# Nanobody replacements at the surface of a SPOR domain-containing protein

The target is a SPOR domain-containing protein from a Peptococcaceae bacterium, possibly a single domain of it. The binder is a 122-residue nanobody. All structures and binding effects described here come from computation, not measurement.

Target sequence: MADWINGPCFYVSCVDGDKFVLLAGPFRTHQEALDLVDKAAKLACKLDRKAAFYSFGTVKMADGHKQGILNKYLGV

Starting nanobody: QVQLVESGGGLVQAGGSLRLSCAASGSTISRYKIGWYRQAPGKQRELVAVINSLGFIGYADSVEGRSTISSDNAKNTVYLQLSSLKPEDTAVYYCNARPAYIYEGGRPYRYWGQGTQVTVSS

Predicted structure:
């Protein structure tokens, strides 16, 4: 399993305005990220009550050199 | 798009309670993160409480222990129960809706109600 992706990729995100946190990823396709949004969101809210203040979703990134912070919990 | 109408405000004695309602139309509240905010004259609007589409709840420190947010999806309404009210709680209370999920290519929208006045007398 590659730890990172060179080039455009997708993450599950946790968003507050223009700021975001990368919850899961990188993924090569948007659908891969979409499939995990709900699971990642539920896990984030269980781990940190402050996550309720944010919106969840997906984001496209120019590269996938960062790992999502919940990857180990999600088996990614 | 969603329209929001707040109600339930009024004049109340310190130590009293009020239940504010945020009635939604045009869309279901289950598609949104719903928050209550308040603004006193001359002050910035501040967050009071939020309920997200997954049912998780957050409270601002200023009202924690003195407020309860809940939703009734059948009535398409979010409630804010305020108790142990203080004169410092005097403000216009607004409800706000943001999309529960913001996917790549989407834009975050914010919908605001008109507000309901809460006045707490000493």
């Amino acid at each position: 399993m590659a730890d990172w992706i060179n080039g455009p990729c997708f993450y599950v995100s946790c968003v507050d305005g223009d700021k975001f946190v990368l919850l899961a990823g990188p993924f090569r396709t948007h659908q891969e990220a979409l499939d995990l949004v709900d699971k990642a969101a539920k896990l984030a809210c269980k781990l940190d009550r402050k996550a309720a203040f944010y919106s969840f979703g997906t984001v496209k990134m120019a590269d996938g050199h960062k790992q999502g912070i919940l990857n180990k919990y999600l088996g990614v | 798009q969603v329209q929001l109408v707040e109600s339930g405000g009024g004049l109340v004695q310190a130590g009293g309670s009020l239940r504010l309602s945020c009635a939604a139309s045009g869309s279901t509240i289950s598609r949104y993160k719903i928050g209550w905010y308040r603004q006193a004259p001359g002050k910035q609007r501040e967050l009071v409480a939020v309920i997200n589409s997954l049912g998780f709840i957050g409270y601002a420190d200023s009202v924690e222990g003195r407020s309860t947010i809940s939703s009734d999806n059948a009535k398409n309404t979010v409630y804010l129960q305020l108790s142990s009210l203080k004169p410092e709680d005097t403000a216009v209370y607004y409800c706000n809706a943001r999309p529960a999920y913001i996917y790549e290519g989407g834009r975050p929208y914010r919908y605001w109600g008109q507000g309901t006045q809460v006045t707490v007398s000493s």

The site spans a helical region of the target from H30 to F53, a loop from Y54 to G57, and a strand from T58 to K60. Initially, the nanobody's CDR2 lies against the helical region, while CDR3 reaches the helical region, loop and strand. Numbering is sequential along each chain and follows no antibody scheme. Every replacement is in the binder, and each mutant is compared with the incumbent, the best design so far.

## 1. Y101S and E104I

With Y101S and E104I in CDR3, the modelled interface deteriorates. In the incumbent, binder Y101 touches target V37 and F56 and hydrogen-bonds to D38, while binder E104 lies against target H30, T58 and K60. The mutant cannot be placed reliably. Losing the aromatic ring may matter, but the two effects cannot be separated.

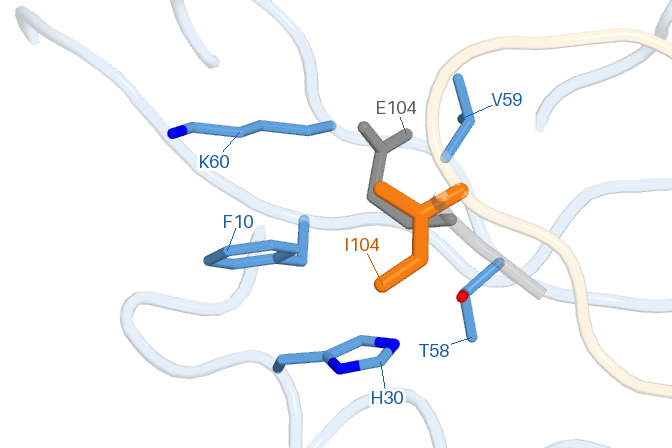
E104I is shown near target H30, T58 and K60, with the old side chain gray, the new one orange and target residues blue. Throughout, dashed lines are the polar contacts of just the one model drawn; the text goes by what most predictions agree on, which may be fewer bonds.

## 2. F56I

F56I in CDR2 is disfavored by the calculation. Binder F56 rests on target C45 and K46, and with isoleucine no dependable binding geometry emerges. A flat ring plausibly covers the cysteine and the hydrocarbon stem of the lysine better than a smaller, branched side chain does.

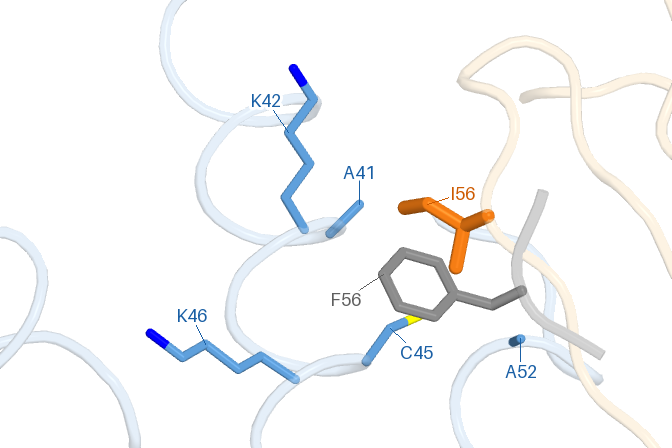
F56I is shown beside target A41, K42, C45, K46 and A52.

## 3. F56Y and Y101E

Pairing F56Y with Y101E is predicted to diminish binding. The first adds a hydroxyl to the ring facing target C45 and K46. The second exchanges the tyrosine bonded to target D38 for a carboxylate, which might repel that aspartate. The mutant's placement is uncertain, and neither replacement can be blamed alone.

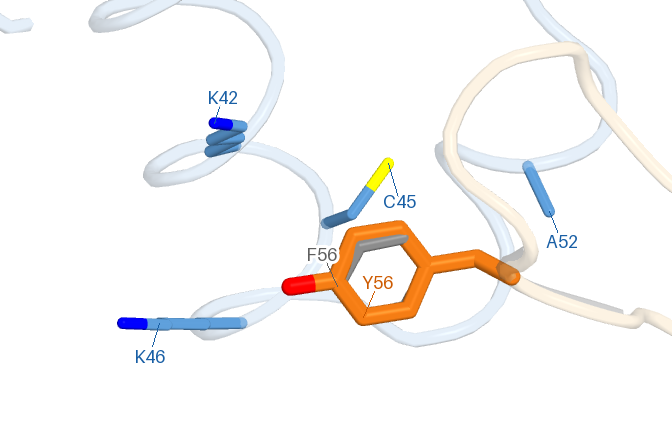
F56Y appears with target K42, C45, K46 and A52.

## 4. F56L and E104D

The calculation disfavors F56L combined with E104D. Leucine removes the aromatic surface over target C45 and K46, while aspartate keeps the negative charge near target H30 and K60 but shortens its reach. Either could be costly, and there is no trustworthy complex to tell which.

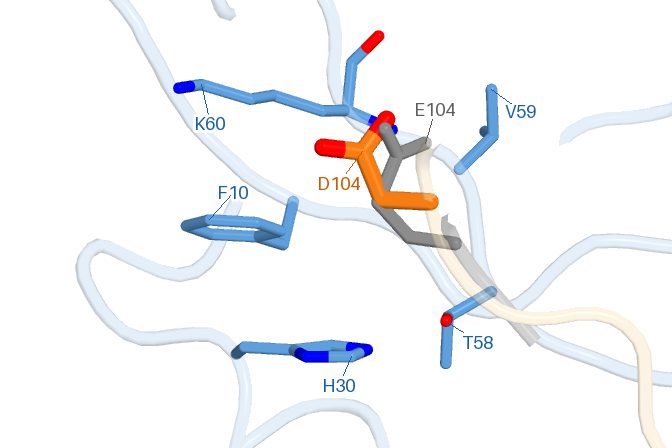
E104D is drawn among target F10, H30, T58, V59 and K60.

## 5. Y103F

Y103F in CDR3 leaves predicted binding about the same, and the incumbent stays. Phenylalanine meets target L34, V37 and G57 just as tyrosine does. This suggests that the ring does the work on this nonpolar patch and the hydroxyl adds little.

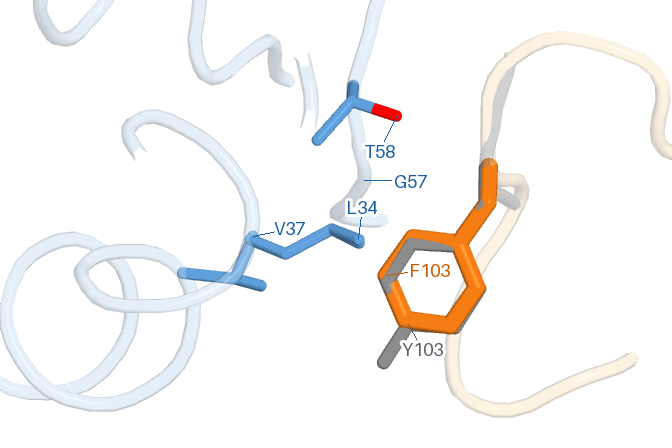
Y103F is shown with target L34, V37, G57 and T58.

## 6. Y101V

The modelled interface deteriorates with Y101V. Valine is hydrophobic, but it has neither tyrosine's reach toward target V37 and F56 nor a hydroxyl for target D38. The mutant has no reliable bound arrangement, so it remains unclear whether packing or hydrogen bonding is the greater loss.

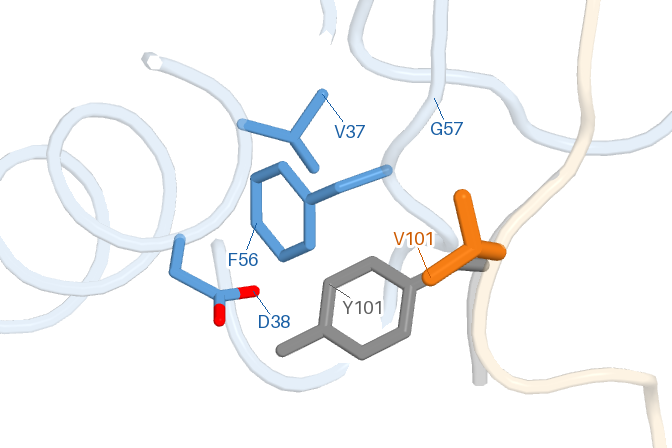
Y101V appears beside target V37, D38, F56 and G57.

## 7. N52Y and A100L

N52Y in CDR2 and A100L in CDR3 are together disfavored by the calculation. Binder N52 only grazes target C45, A52 and F56, and binder A100 just brushes that same phenylalanine. The mutant finds no convincing placement. Light contact need not mean spare room, and either larger side chain may crowd the interface.

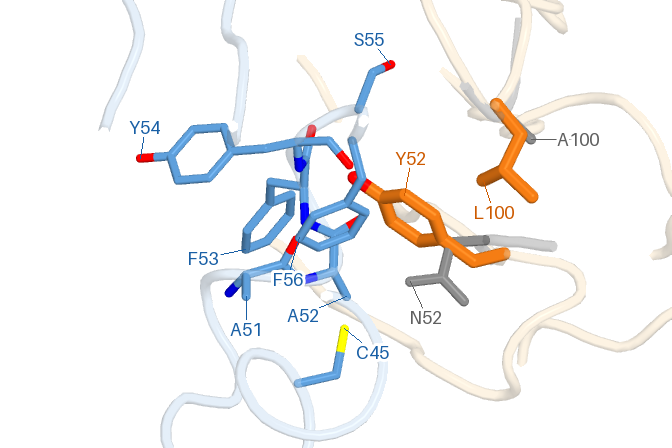
N52Y and A100L are laid onto the earlier design's pose, near target C45, A52, F53 and F56.

## 8. I102N and E104G

With I102N and E104G in CDR3, the modelled interface holds roughly level, and neither is kept. Binder N102 retains the main-chain hydrogen bond to target F56 but loses isoleucine's contact with target S55 and the backbone bond to T58. Binder G104 scarcely reaches target T58, giving up glutamate's contacts. These losses leave the neutral result unexplained.

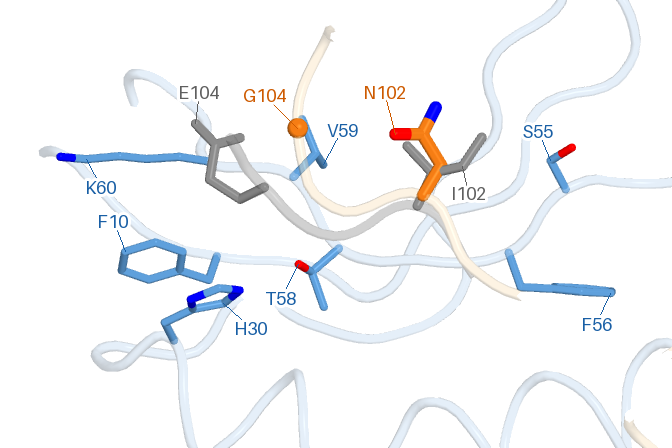
I102N and E104G are shown with target H30, S55, F56, T58 and K60.

## 9. L54Y and E104L

With L54Y in CDR2 and E104L in CDR3, the modelled interface improves greatly, and this mutant becomes the incumbent. Binder Y54 keeps leucine's contacts with target A41 and K42 and extends to target D38, both touching it and hydrogen-bonding to it. Tyrosine seems suited to a helical surface that has nonpolar atoms beside a carboxylate.

Binder L104 gives up the contacts with target K60 and the packing against T58, but preserves the backbone bonds to T58 and settles against target F10 and H30, whose rings offer a plausible seat for leucine. Nearby, binder Y103 trades target V37 for T58, and binder Y101 loses target F56. The gain belongs to the pair, since neither replacement is isolated.

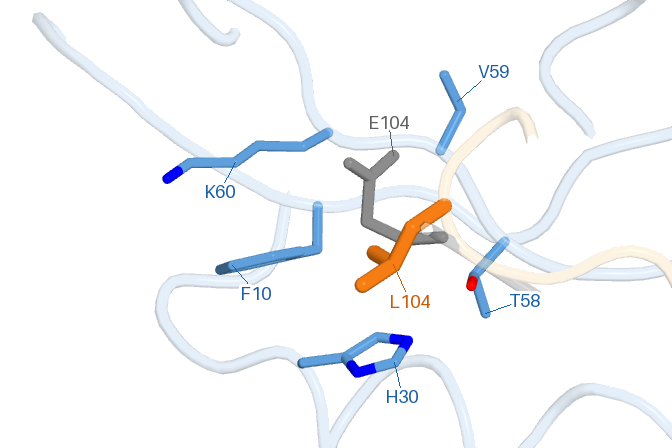
E104L is drawn with target F10, H30, T58, V59 and K60.

## 10. N52L

N52L is predicted to diminish binding sharply. Asparagine's faint contacts with target C45, A52 and F56 give way to no persistent contact for leucine, and binder Y54 loses its bond to target D38 and its packing against A41 and K42. New links from binder K33 to the backbone of target A52 and Y54, and from binder D61 to target R49, do not compensate. The asparagine may help position CDR2.

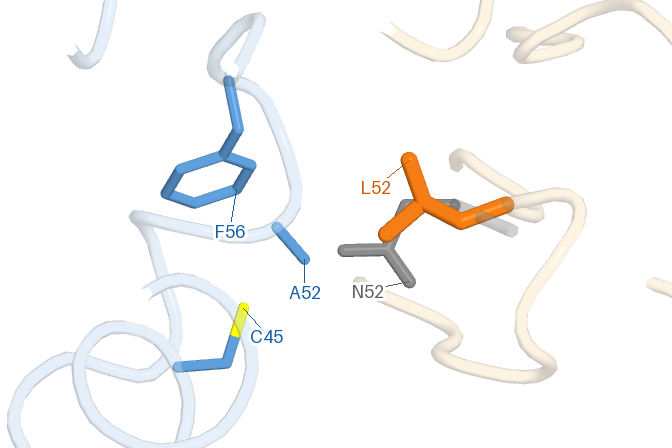
N52L appears near target C45, A52 and F56.

## 11. F56Q

The calculation strongly disfavors F56Q. A flexible, polar amide replaces the ring over target C45 and K46, and the complex can no longer be modelled with confidence. As with isoleucine, the likely cost is the loss of a broad nonpolar face.

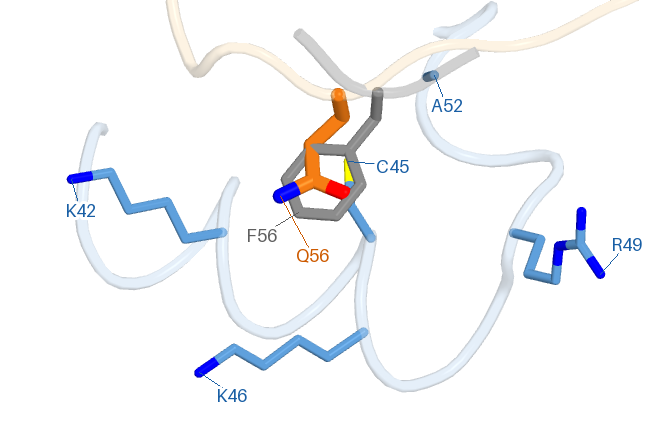
F56Q is shown beside target K42, C45, K46, R49 and A52.

## 12. L104I

After L104I, the modelled interface deteriorates severely. Isoleucine touches target V59 in place of F10 and H30, and the backbone bonds to target T58 disappear. Binder Y103 also loses target L34, G57 and T58. Because these side chains are isomers, shape is the probable cause: branching next to the backbone may disturb how CDR3 lies along the target strand.

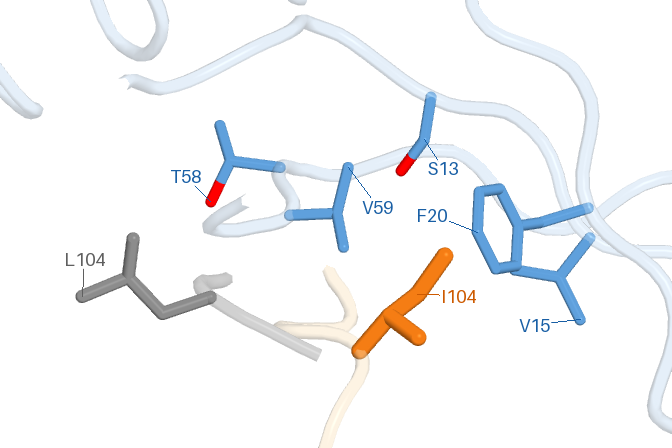
L104I is shown with the old binder laid onto the new pose, near target S13, V15, F20, T58 and V59.

## 13. I102Q

I102Q is heavily disfavored by the calculation. The main-chain bonds to target F56 and T58 survive, while packing against target S55 is lost. That modest change does not account for so large a penalty. Polarity alone is also a doubtful explanation, since asparagine is tolerated here alongside E104G in the starting design.

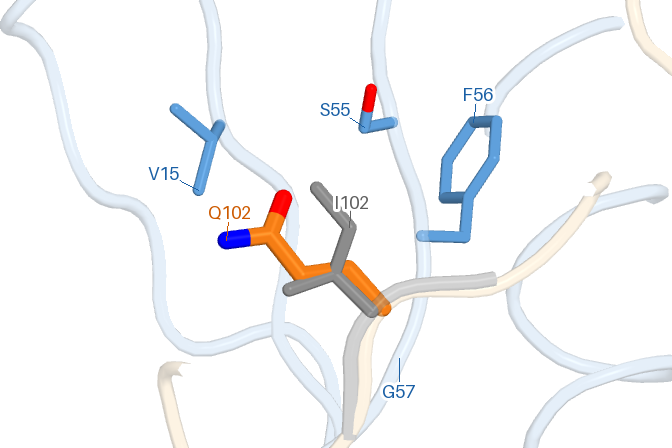
I102Q appears with target V15, S55, F56 and G57.

## 14. V50L and F56I

Together, V50L and F56I in CDR2 are expected to diminish binding greatly. Binder L50 still meets target F53, while binder I56 keeps target C45 and exchanges K46 for A52. CDR3 gains backbone hydrogen bonds from P99 to target S55 and from A100 to target F56, which binder Y101 also touches again. The lost ring is a reasonable suspect, given F56I alone, although V50L may contribute.

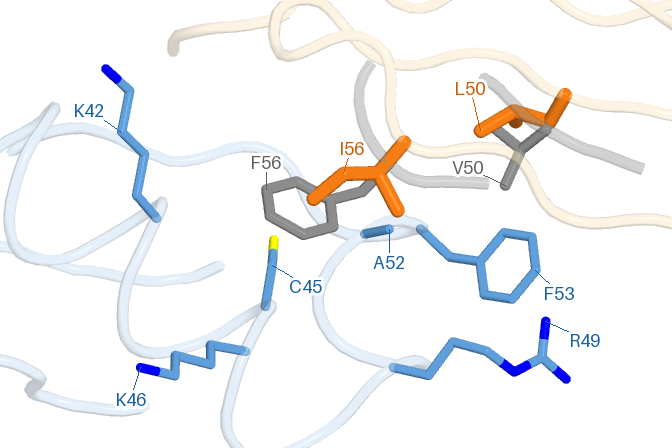
F56I and V50L are drawn near target C45, K46, A52 and F53.

## 15. V50T

V50T makes the modelled interface deteriorate. Both valine and threonine contact target F53, so the contacts alone do not explain the difference. Threonine has nearly the same shape but substitutes a hydroxyl for a methyl, which is probably costly to bury against a phenyl ring.

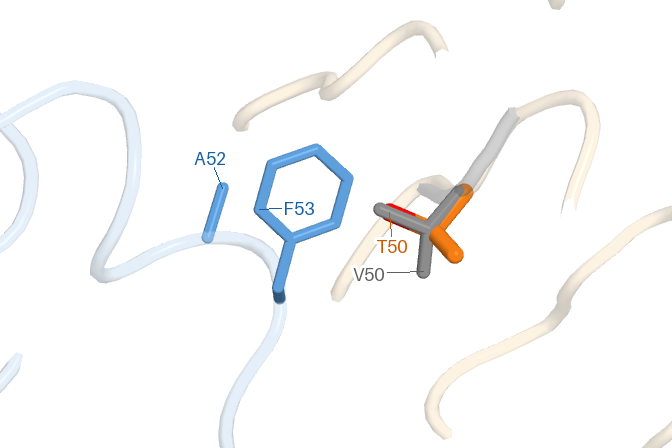
V50T is shown next to target A52 and F53.

## 16. R98E

R98E in CDR3 is predicted to boost binding and joins L54Y and E104L in the incumbent. Arginine has no lasting contact with the target, whereas glutamate hydrogen-bonds to target S55. The new bond plausibly explains the gain, and the charge reversal may also suit a site rich in lysine. The gain comes even though binder Y103 loses contact with target G57 and T58.

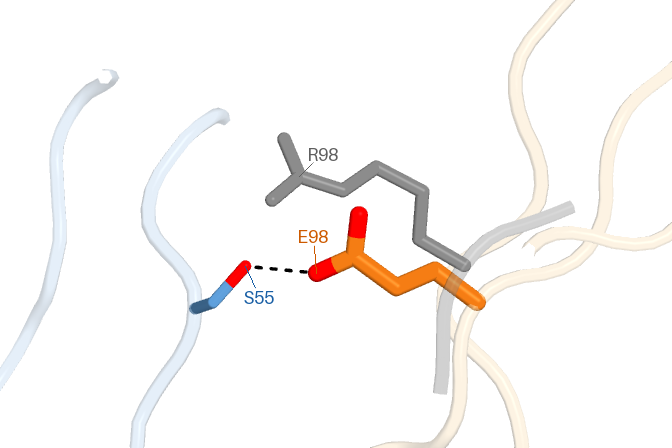
R98E appears beside target S55.

## 17. I102V

The calculation is essentially indifferent to I102V, so isoleucine stays. Valine preserves the backbone bonds to target F56 and T58 but no longer presses against S55. Glutamine shows the same contact pattern with a far poorer outcome, which suggests that the S55 packing is dispensable. Valine's preference for an extended backbone may help it substitute.

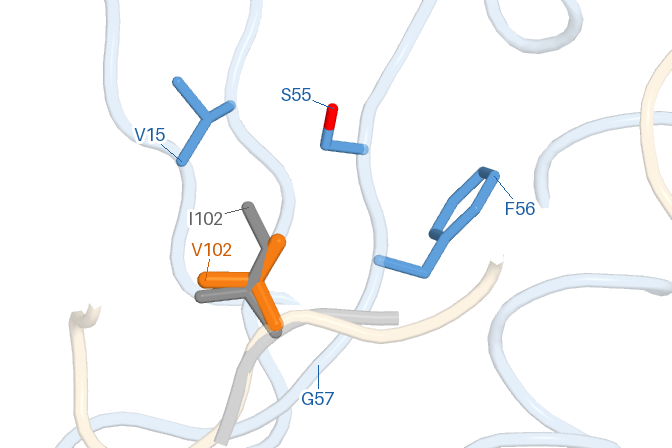
I102V is drawn with target V15, S55, F56 and G57.

## 18. Y103W

Y103W is favored by the calculation and is carried forward. In the incumbent, binder Y103 rests only on target L34, whereas tryptophan covers target L34, V37, G57 and T58. Its larger ring system appears to bridge the helix and the neighboring loop and strand. This agrees with Y103F in pointing to aromatic surface as the useful feature.

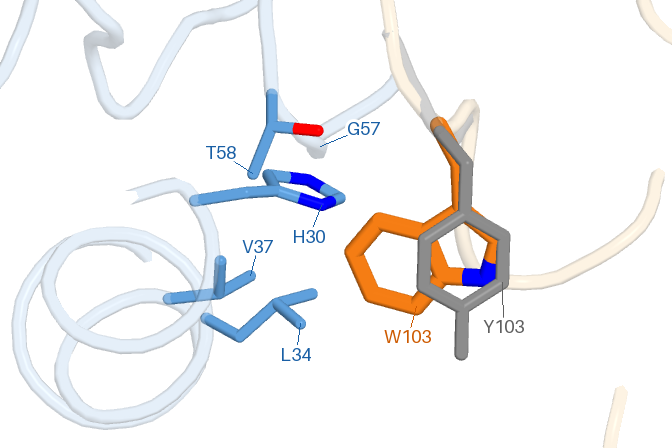
Y103W is shown among target H30, L34, V37, G57 and T58.

## The resulting design

The best design overall is mutant 18, which carries L54Y, R98E, Y103W and E104L. The calculation strongly favors it over the starting nanobody, and its interface is modelled with confidence.

Final nanobody: QVQLVESGGGLVQAGGSLRLSCAASGSTISRYKIGWYRQAPGKQRELVAVINSYGFIGYADSVEGRSTISSDNAKNTVYLQLSSLKPEDTAVYYCNAEPAYIWLGGRPYRYWGQGTQVTVSS

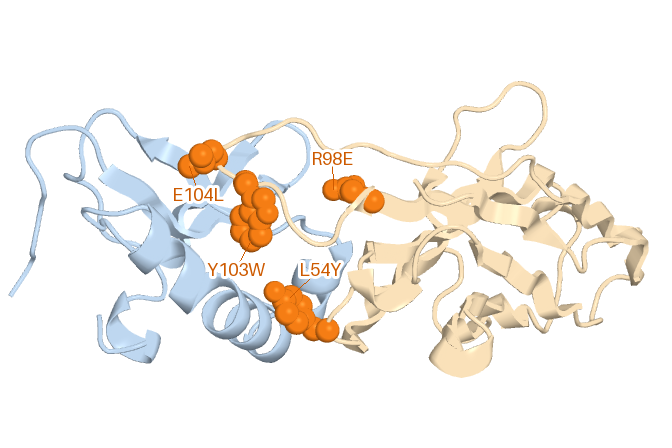
The whole final complex is shown with the target pale blue, the binder pale orange and the side chains that differ from the start as orange spheres.

## What this target wants from a binder

Along the target's helical face, the predictions favor aromatic side chains: binder Y54 and Y101 to hydrogen-bond with target D38, binder F56 over target K42, C45 and K46, and binder W103 across target L34, V37, G57 and T58. Target F53 is met by nonpolar binder residues, L47 and V50.

Along the target's loop and strand, the favored design pairs backbones, with binder I102, L104 and G105 bonding to target T58 and I102 also to target F56. Binder position 102 accepts isoleucine or valine, and leucine at 104 fits against target F10 and H30. Polar contacts complete the interface: binder K33 and E98 bond to target S55, and binder D61 forms a salt bridge with target K50.

In the binder, the predictions argue against giving up the ring at 56 or 101, and against threonine at 50, leucine at 52, glutamine at 102 and isoleucine at 104. They favor keeping the small, polar N52 despite its faint contacts, and matching side-chain shape as carefully as hydrophobicity.